Mutations in a minibinder against killer suppression protein HigA

The target was killer suppression protein HigA from Acetobacteraceae.

Target sequence: MEIAFRSKALRAVCLSGEDMDEQYGAEGAAALRGRLADMRAAECLGDVPLVTLLPSAADTAEASIEIGEGLRLVVKANHKRPPTLRDGNIDWPGVHRILIQRVESSDA

Starting binder sequence: MSLREELAAALAEYARLARRGREELARMENVPGRPPPDAPDDPDTYYLPEEVERLWREQGRVRRRILELRRALA

Co-folded model of the target and the binder:
């Protein structure tokens, strides 16, 4: 599926192996690269292997994806009209365009 | 080719793609990406160049194959 970024800085870090290693550590960066590659190869979020996706209670337009290594991705659905359930909530497994808002660390 | 040999080949392929990807990604850092036709009109959305998208997709296919081979050998 398609992956986009909220800022030039976030895109630049994700495109640079050195910057990603510096910002997240070698293990965190490897986990992030692997998860981004898994997402890029899948047709939609429901097809990503071993994904743990948690819709945000504070912002229903956001969800977080566990990366491991103390990191998570905060994402939005990057659709003009995202796939929706009958209750109006986003059908996250059906999302096939992702906007990465930020990478969060639980211990930094 | 045996499943173990296929797994070894897939791991080696992923290692090659990872090394090559770091070099190519650095070269593409300032190359703009193209928004898809049905993307929201949002100027604060930054897309990947096509070559980076292709490389990430290839890496993900190899990672998925590694997962499948490890399950088959378990």
């Amino acid at each position: 599926m398609e992956i986009a970024f909220r800022s030039k800085a976030l895109r630049a870090v994700c495109l640079s192996g050195e910057d990603m290693d510096e910002q997240y550590g070698a293990e965190g960066a490897a986990a992030l690269r692997g998860r981004l590659a898994d997402m890029r190869a899948a047709e939609c979020l429901g097809d990503v292997p071993l994904v743990t996706l948690l819709p945000s209670a504070a912002d229903t337009a956001e969800a977080s994806i566990e990366i491991g290594e103390g990191l998570r991705l905060v994402v939005k659905a990057n659709h003009k009209r995202p796939p929706t359930l009958r209750d109006g909530n986003i059908d996250w497994p059906g999302v096939h365009r992702i906007l990465i808002q930020r990478v969060e660390s639980s211990d930094a | 080719m045996s499943l173990r040999e296929e797994l070894a080949a897939a791991l080696a392929e992923y290692a090659r793609l990872a090394r090559r990807g770091r070099e190519e990604l650095a070269r593409m850092e300032n190359v703009p990406g193209r928004p898809p036709p049905d993307a929201p009109d949002d100027p604060d959305t930054y897309y990947l160049p096509e070559e980076v998208e292709r490389l990430w997709r290839e890496q993900g296919r190899v990672r998925r194959r590694i997962l499948e081979l490890r399950r088959a050998l378990a």

All structures and outcomes here are computed predictions, and none rests on a binding measurement.

1. Val31Ala came out behind the starting design in the prediction. This binder loop residue hydrogen-bonded to target Arg11 through its backbone, and alanine kept that bond. Binder Tyr46, however, lost its packing against target Phe5, so the branched valine may have helped to hold the loop in shape.

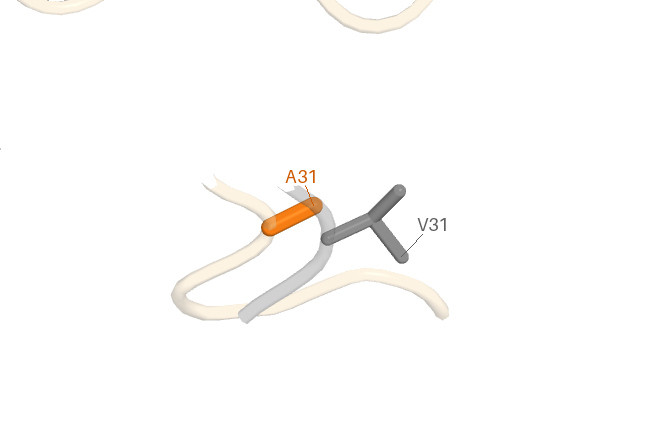
Val31Ala, with the old side chain in gray and the new in orange; target residues, blue in the close-ups, are too distant to appear here. Throughout, dashed lines are the polar contacts of just the one model drawn; the text goes by what most predictions agree on, which may be fewer bonds.

2. Pro37Met+Asp42Asn lowered predicted affinity. Binder loop position 37 only grazed target Lys80 with either side chain. Further along the loop, the salt bridge from Asp42 to target Arg6 became a hydrogen bond from a neutral amide. Losing the charge pair is a plausible cause, although neither mutation was tested alone.

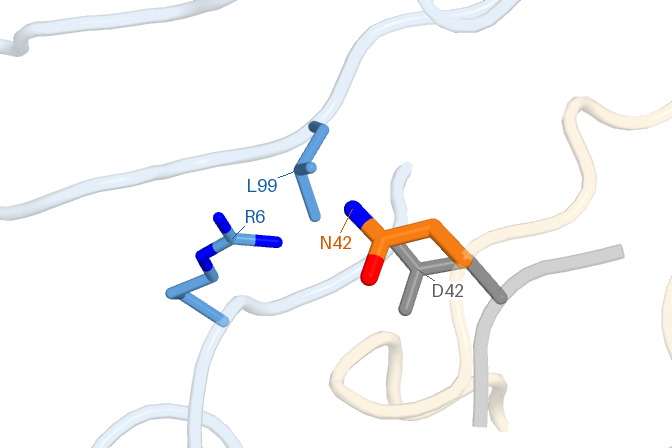
Asp42Asn with target Arg6 and Leu99.

3. With Tyr47Arg, the binder was less likely to bind, by the model, and no reliable pose emerged. The loop tyrosine had rested against target Glu2 and Ala4, hydrogen-bonded to Asn78, and bonded to Arg11 through its backbone. A flexible, positive side chain probably could not replace the ring in this arginine-rich region, even with a glutamate nearby.

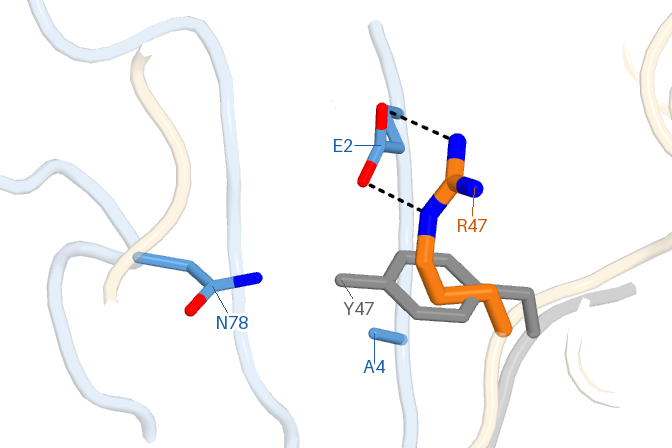
Tyr47Arg with target Glu2, Ala4 and Asn78.

4. Thr45Val+Pro49Gly weakened the modelled interaction. In the binder loop, valine settled against target Leu99, which threonine had only brushed, while glycine gave up proline's light contact with target Arg11. Binder Glu29 also lost its backbone bond to Arg11, and binder Tyr46 its packing on target Phe5. Glycine may have loosened the loop, but the two effects could not be separated.

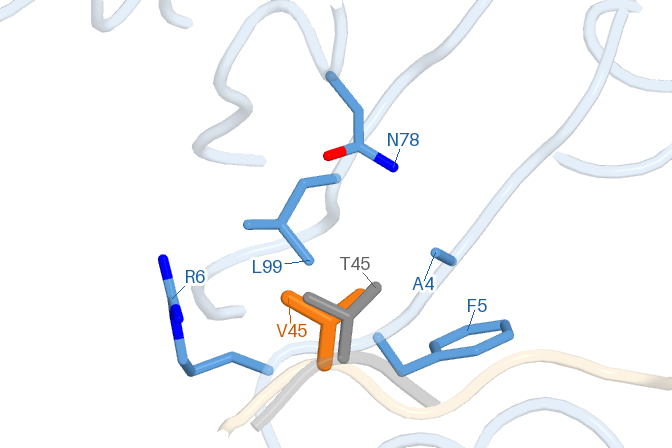
Thr45Val with target Ala4, Phe5, Arg6, Asn78 and Leu99.

5. Predicted binding was essentially unchanged by Leu67Gln, which was not retained. On the binder's second helix, leucine had lain at the edge of target Pro49 and Leu50, and glutamine made an equally faint contact with target Asp38. The position apparently contributed little in this design.

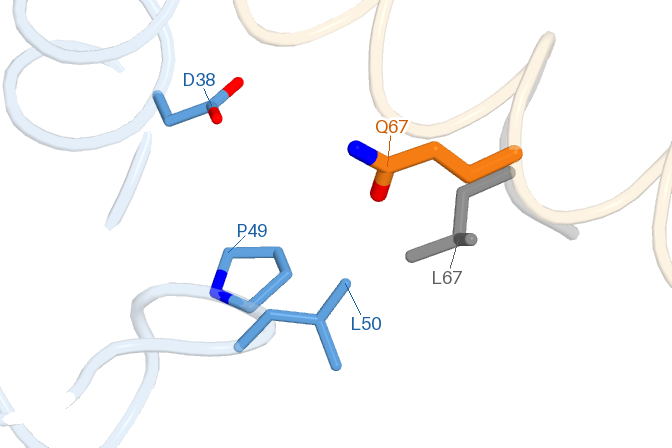
Leu67Gln with target Asp38, Pro49 and Leu50.

6. Arg63Gln finished about level in the prediction and was also set aside. This second-helix arginine had formed a salt bridge with target Asp38 and a hydrogen bond to the backbone of target Gly34. Glutamine lay against target Arg33 and Ala37 instead, and binder Gln59 gained a bond to the backbone of target Leu15. The new contacts may have offset the lost ones.

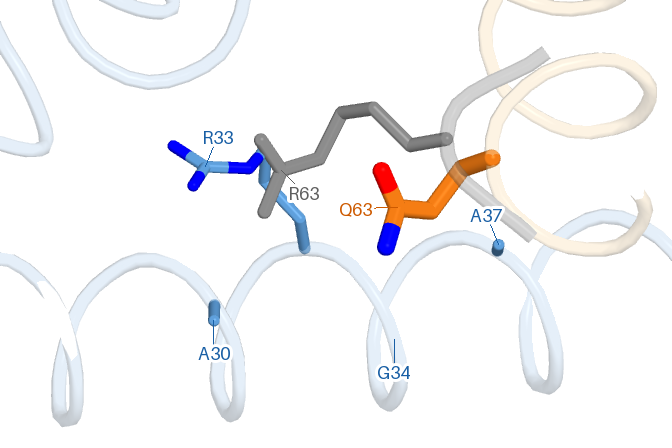
Arg63Gln with target Ala30, Arg33, Gly34 and Ala37.

7. Predicted affinity fell with Gly60Arg. The glycine, in the second helix, sat just off target Ala37, Asp38 and Ala41. Arginine reached target Arg40 and Ala41 and bonded to the Arg40 backbone, but binder Trp56 lost its packing against target Phe5 and Leu36. The added bulk probably disturbed the seating of the helix, besides bringing positive charge next to Arg40.

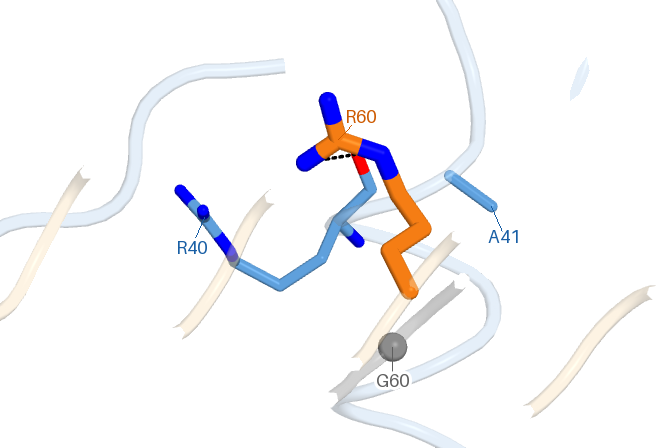
Gly60Arg with target Arg40 and Ala41.

8. Arg63Pro reduced predicted binding. Proline gave up the arginine's bonds to target Gly34 and Asp38 and scarcely reached target Ala37 and Arg40, while binder Trp56 came away from target Leu36. Since glutamine had been tolerated here, the likelier causes were proline's distortion of the helix and its lack of replacement contacts.

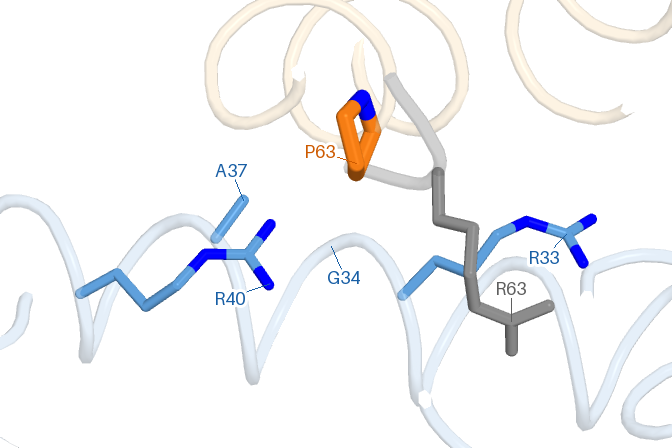
Arg63Pro with target Arg33, Gly34, Ala37 and Arg40.

9. Pro32Gln left the modelled interaction about as strong as before and was not kept. Both side chains at this binder loop position made only glancing contact with target Arg11. Contacts shifted elsewhere, including a new hydrogen bond from binder Asn30 to target Lys8 and lost packing between binder Trp56 and target Leu36, with no clear net effect.

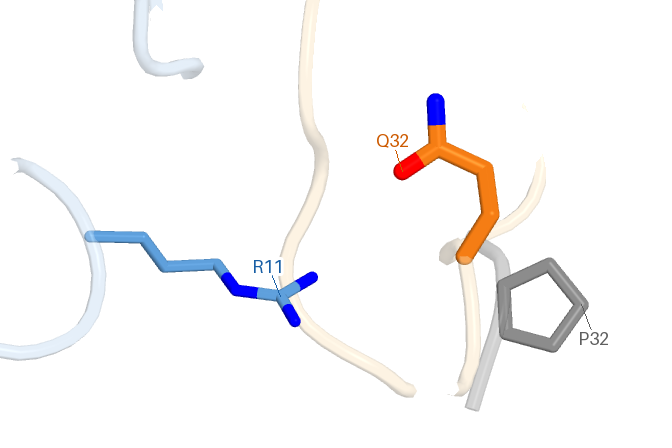
Pro32Gln with target Arg11.

10. Arg27Ser+Gly60Arg came out behind in the prediction, and the model could not place the mutant with confidence. Binder Arg27, in the first helix, had made no consistent contact with the target. Gly60Arg had already been unfavorable alone, so crowding near target Ala37 and Ala41 probably contributed; the serine's role remained unknown.

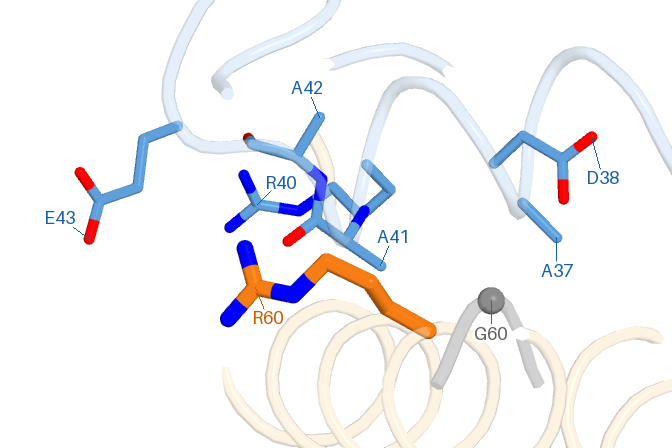
Gly60Arg, overlaid on the earlier design's pose, with target Ala37, Asp38, Arg40 and Ala41.

11. The modelled interaction also got weaker with Gly60Met. Methionine lay against target Ala37 and Arg40, but binder Arg57 lost its packing on Arg40, and binder Glu29 its backbone bond to target Arg11. A neutral and a charged side chain had now both been unfavorable, which suggested that size was the shared problem.

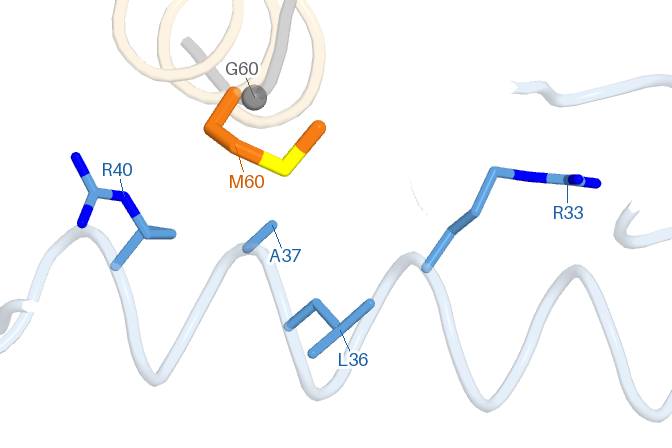
Gly60Met with target Arg33, Leu36, Ala37 and Arg40.

12. Val31Tyr+Glu53Tyr made binding less likely, by the model. Binder position 31 again kept its backbone bond to target Arg11. In the second helix, Glu53 had formed a salt bridge with target Arg40 while lying near the like-charged target Glu2. Tyrosine exchanged these for packing on target Glu2 and Ile3 and a bond to the Ile3 backbone. Either the lost bridge or the bulkier loop residue could have been responsible.

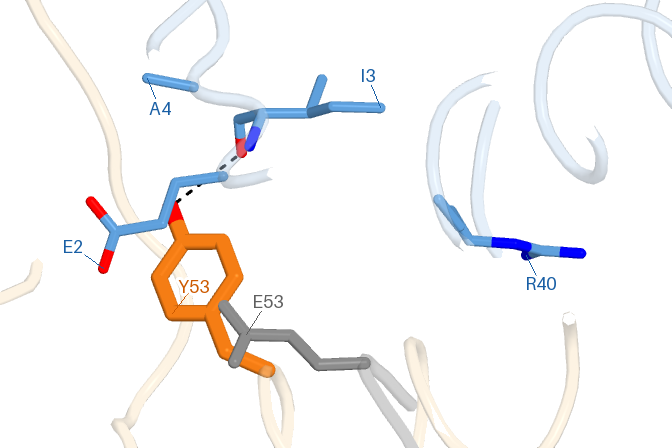
Glu53Tyr with target Glu2, Ile3, Ala4 and Arg40.

13. Arg61Asn raised predicted affinity by a large margin, and this mutant replaced the starting design as the best design so far. The contacts did not explain it: both side chains at this second-helix position merely grazed target Ala41. One possibility is that removing a positive charge eased repulsion from a target helix bearing Arg33, Arg35 and Arg40.

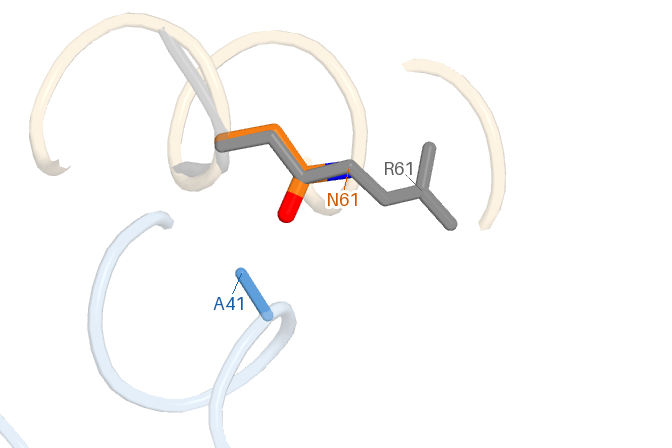
Arg61Asn with target Ala41.

14. Met28Gln+Leu67Met fell far behind the best design so far in the prediction. Binder Met28, in the first helix, had lightly touched target Arg11 and Leu15, and binder Leu67 had by now come to rest against target Leu50. Neither replacement held a steady contact, and binder Arg63 lost its bond to target Gly34. Lost hydrophobic contact on both helices may have mattered, but neither mutation was isolated.

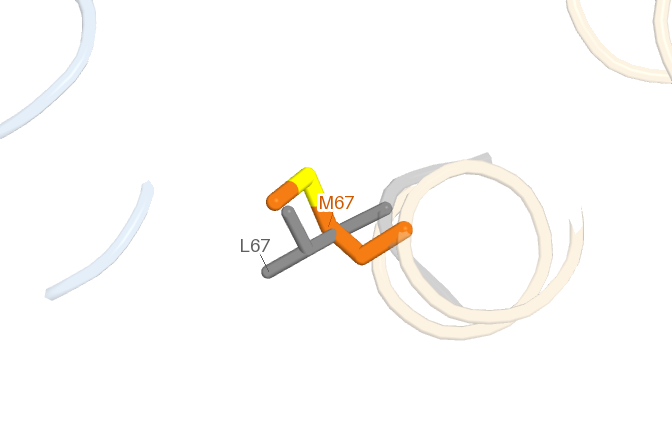
Leu67Met, with no target residue near enough to be drawn.

15. Predicted binding improved with Ala26Phe+Ala39Ile, and both mutations were carried forward alongside Arg61Asn. In the first helix, Ala26 had hardly reached target Leu15; phenylalanine formed a backbone-to-backbone hydrogen bond with it and lay against target Ser16. In the loop, isoleucine turned a marginal contact into packing on target Asn78 and Arg97, although binder Pro40 left target Asn78 and His79. Both larger side chains appeared to fill spare room, so the credit could belong to either.

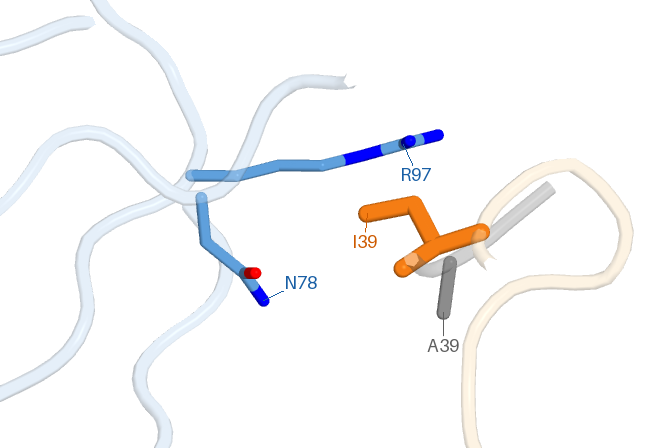
Ala39Ile with target Asn78 and Arg97.

16. Gln59Met strengthened the modelled interaction, giving a new best design so far. This second-helix glutamine had only skimmed target Ala37, whereas methionine packed against both Ala37 and target Arg33. Its flexible, nonpolar side chain probably suited the alanine methyl group and the arginine's hydrocarbon stem. Binder Arg22 also gained a backbone-to-backbone bond with target Gly17.

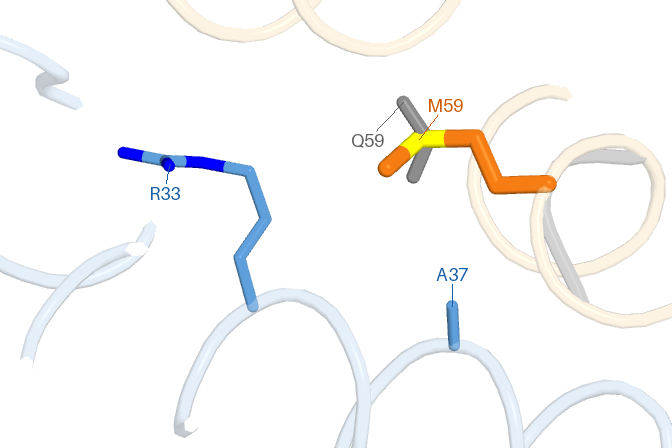
Gln59Met with target Arg33 and Ala37.

17. Pro32Ala made no appreciable difference to predicted affinity, and the proline stayed. Alanine lost the faint contact with target Arg11, and nothing else changed at the interface. Together with Pro32Gln, this suggested that the side chain at this loop position mattered little.

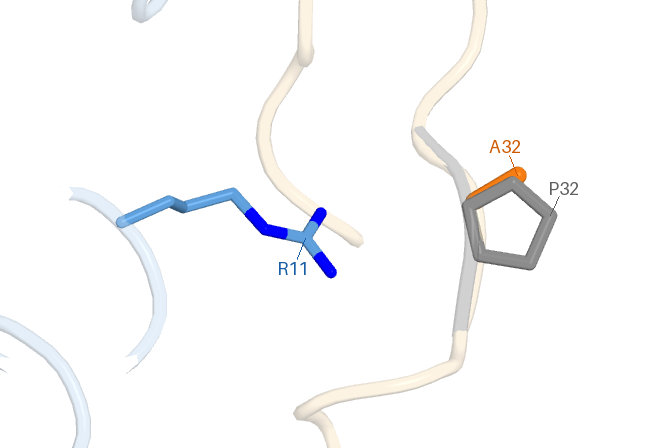
Pro32Ala with target Arg11.

18. Leu25Asn+Arg57Phe reduced predicted binding. In the first helix, asparagine still touched target Leu15, but put a polar amide against a nonpolar side chain. In the second, phenylalanine removed the charge repulsion with target Arg40 and packed on Arg40 and Ala41. Meanwhile, binder Arg22 and Asn30 lost their bonds to target Gly17 and Lys8. A poorer fit around Leu15 may have outweighed any benefit from the ring, though the pair was tested only together.

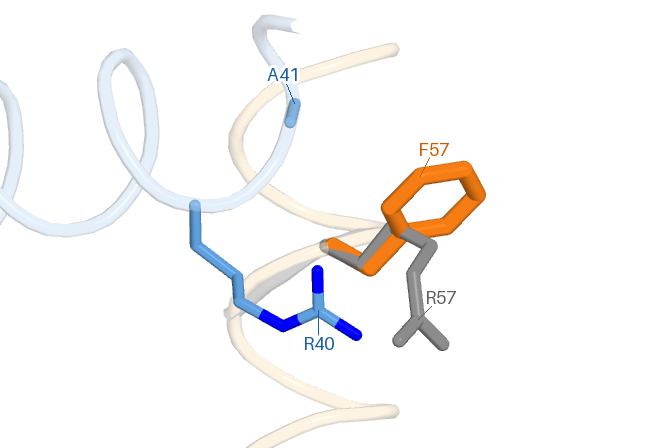
Arg57Phe with target Arg40 and Ala41.

The best design overall was mutant 16, carrying Ala26Phe+Ala39Ile+Gln59Met+Arg61Asn. It came out far ahead of the start in the prediction, with a confidently modelled interface.

Final binder sequence: MSLREELAAALAEYARLARRGREELFRMENVPGRPPPDIPDDPDTYYLPEEVERLWREMGNVRRRILELRRALA

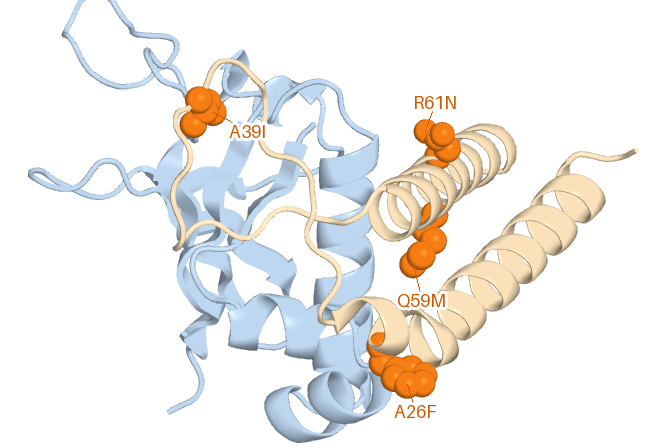
The final complex, with the target in pale blue, the binder in pale orange and side chains that differ from the start as orange spheres.

The predictions favored a binder whose loop followed the target's first strand. Binder Tyr46 paired its backbone with target Phe5, Tyr47 laid its ring against target Glu2 and Ala4, and the acidic Asp38 and Asp42 met target Arg97 and Arg6. On the helices, nonpolar side chains carried the interface: binder Leu25 and Val52 on target Leu15, Trp56 on target Phe5, Leu36 and Arg40, and Met59 on target Arg33 and Ala37. Several of these positions were never varied alone, so their importance was inferred from the modelled contacts.

The model also favored neutral asparagine over arginine at binder position 61, larger hydrophobic residues at 26 and 39 as a pair, valine at 31 and glycine at 60. Position 32 was tolerant, and 63 accepted arginine or glutamine. By these predictions, the changes to avoid were bulk at 60, proline at 63, arginine in place of Tyr47 and, less certainly, loss of the acidic residues at 42 and 53 or of the native side chains at 28 and 67 together.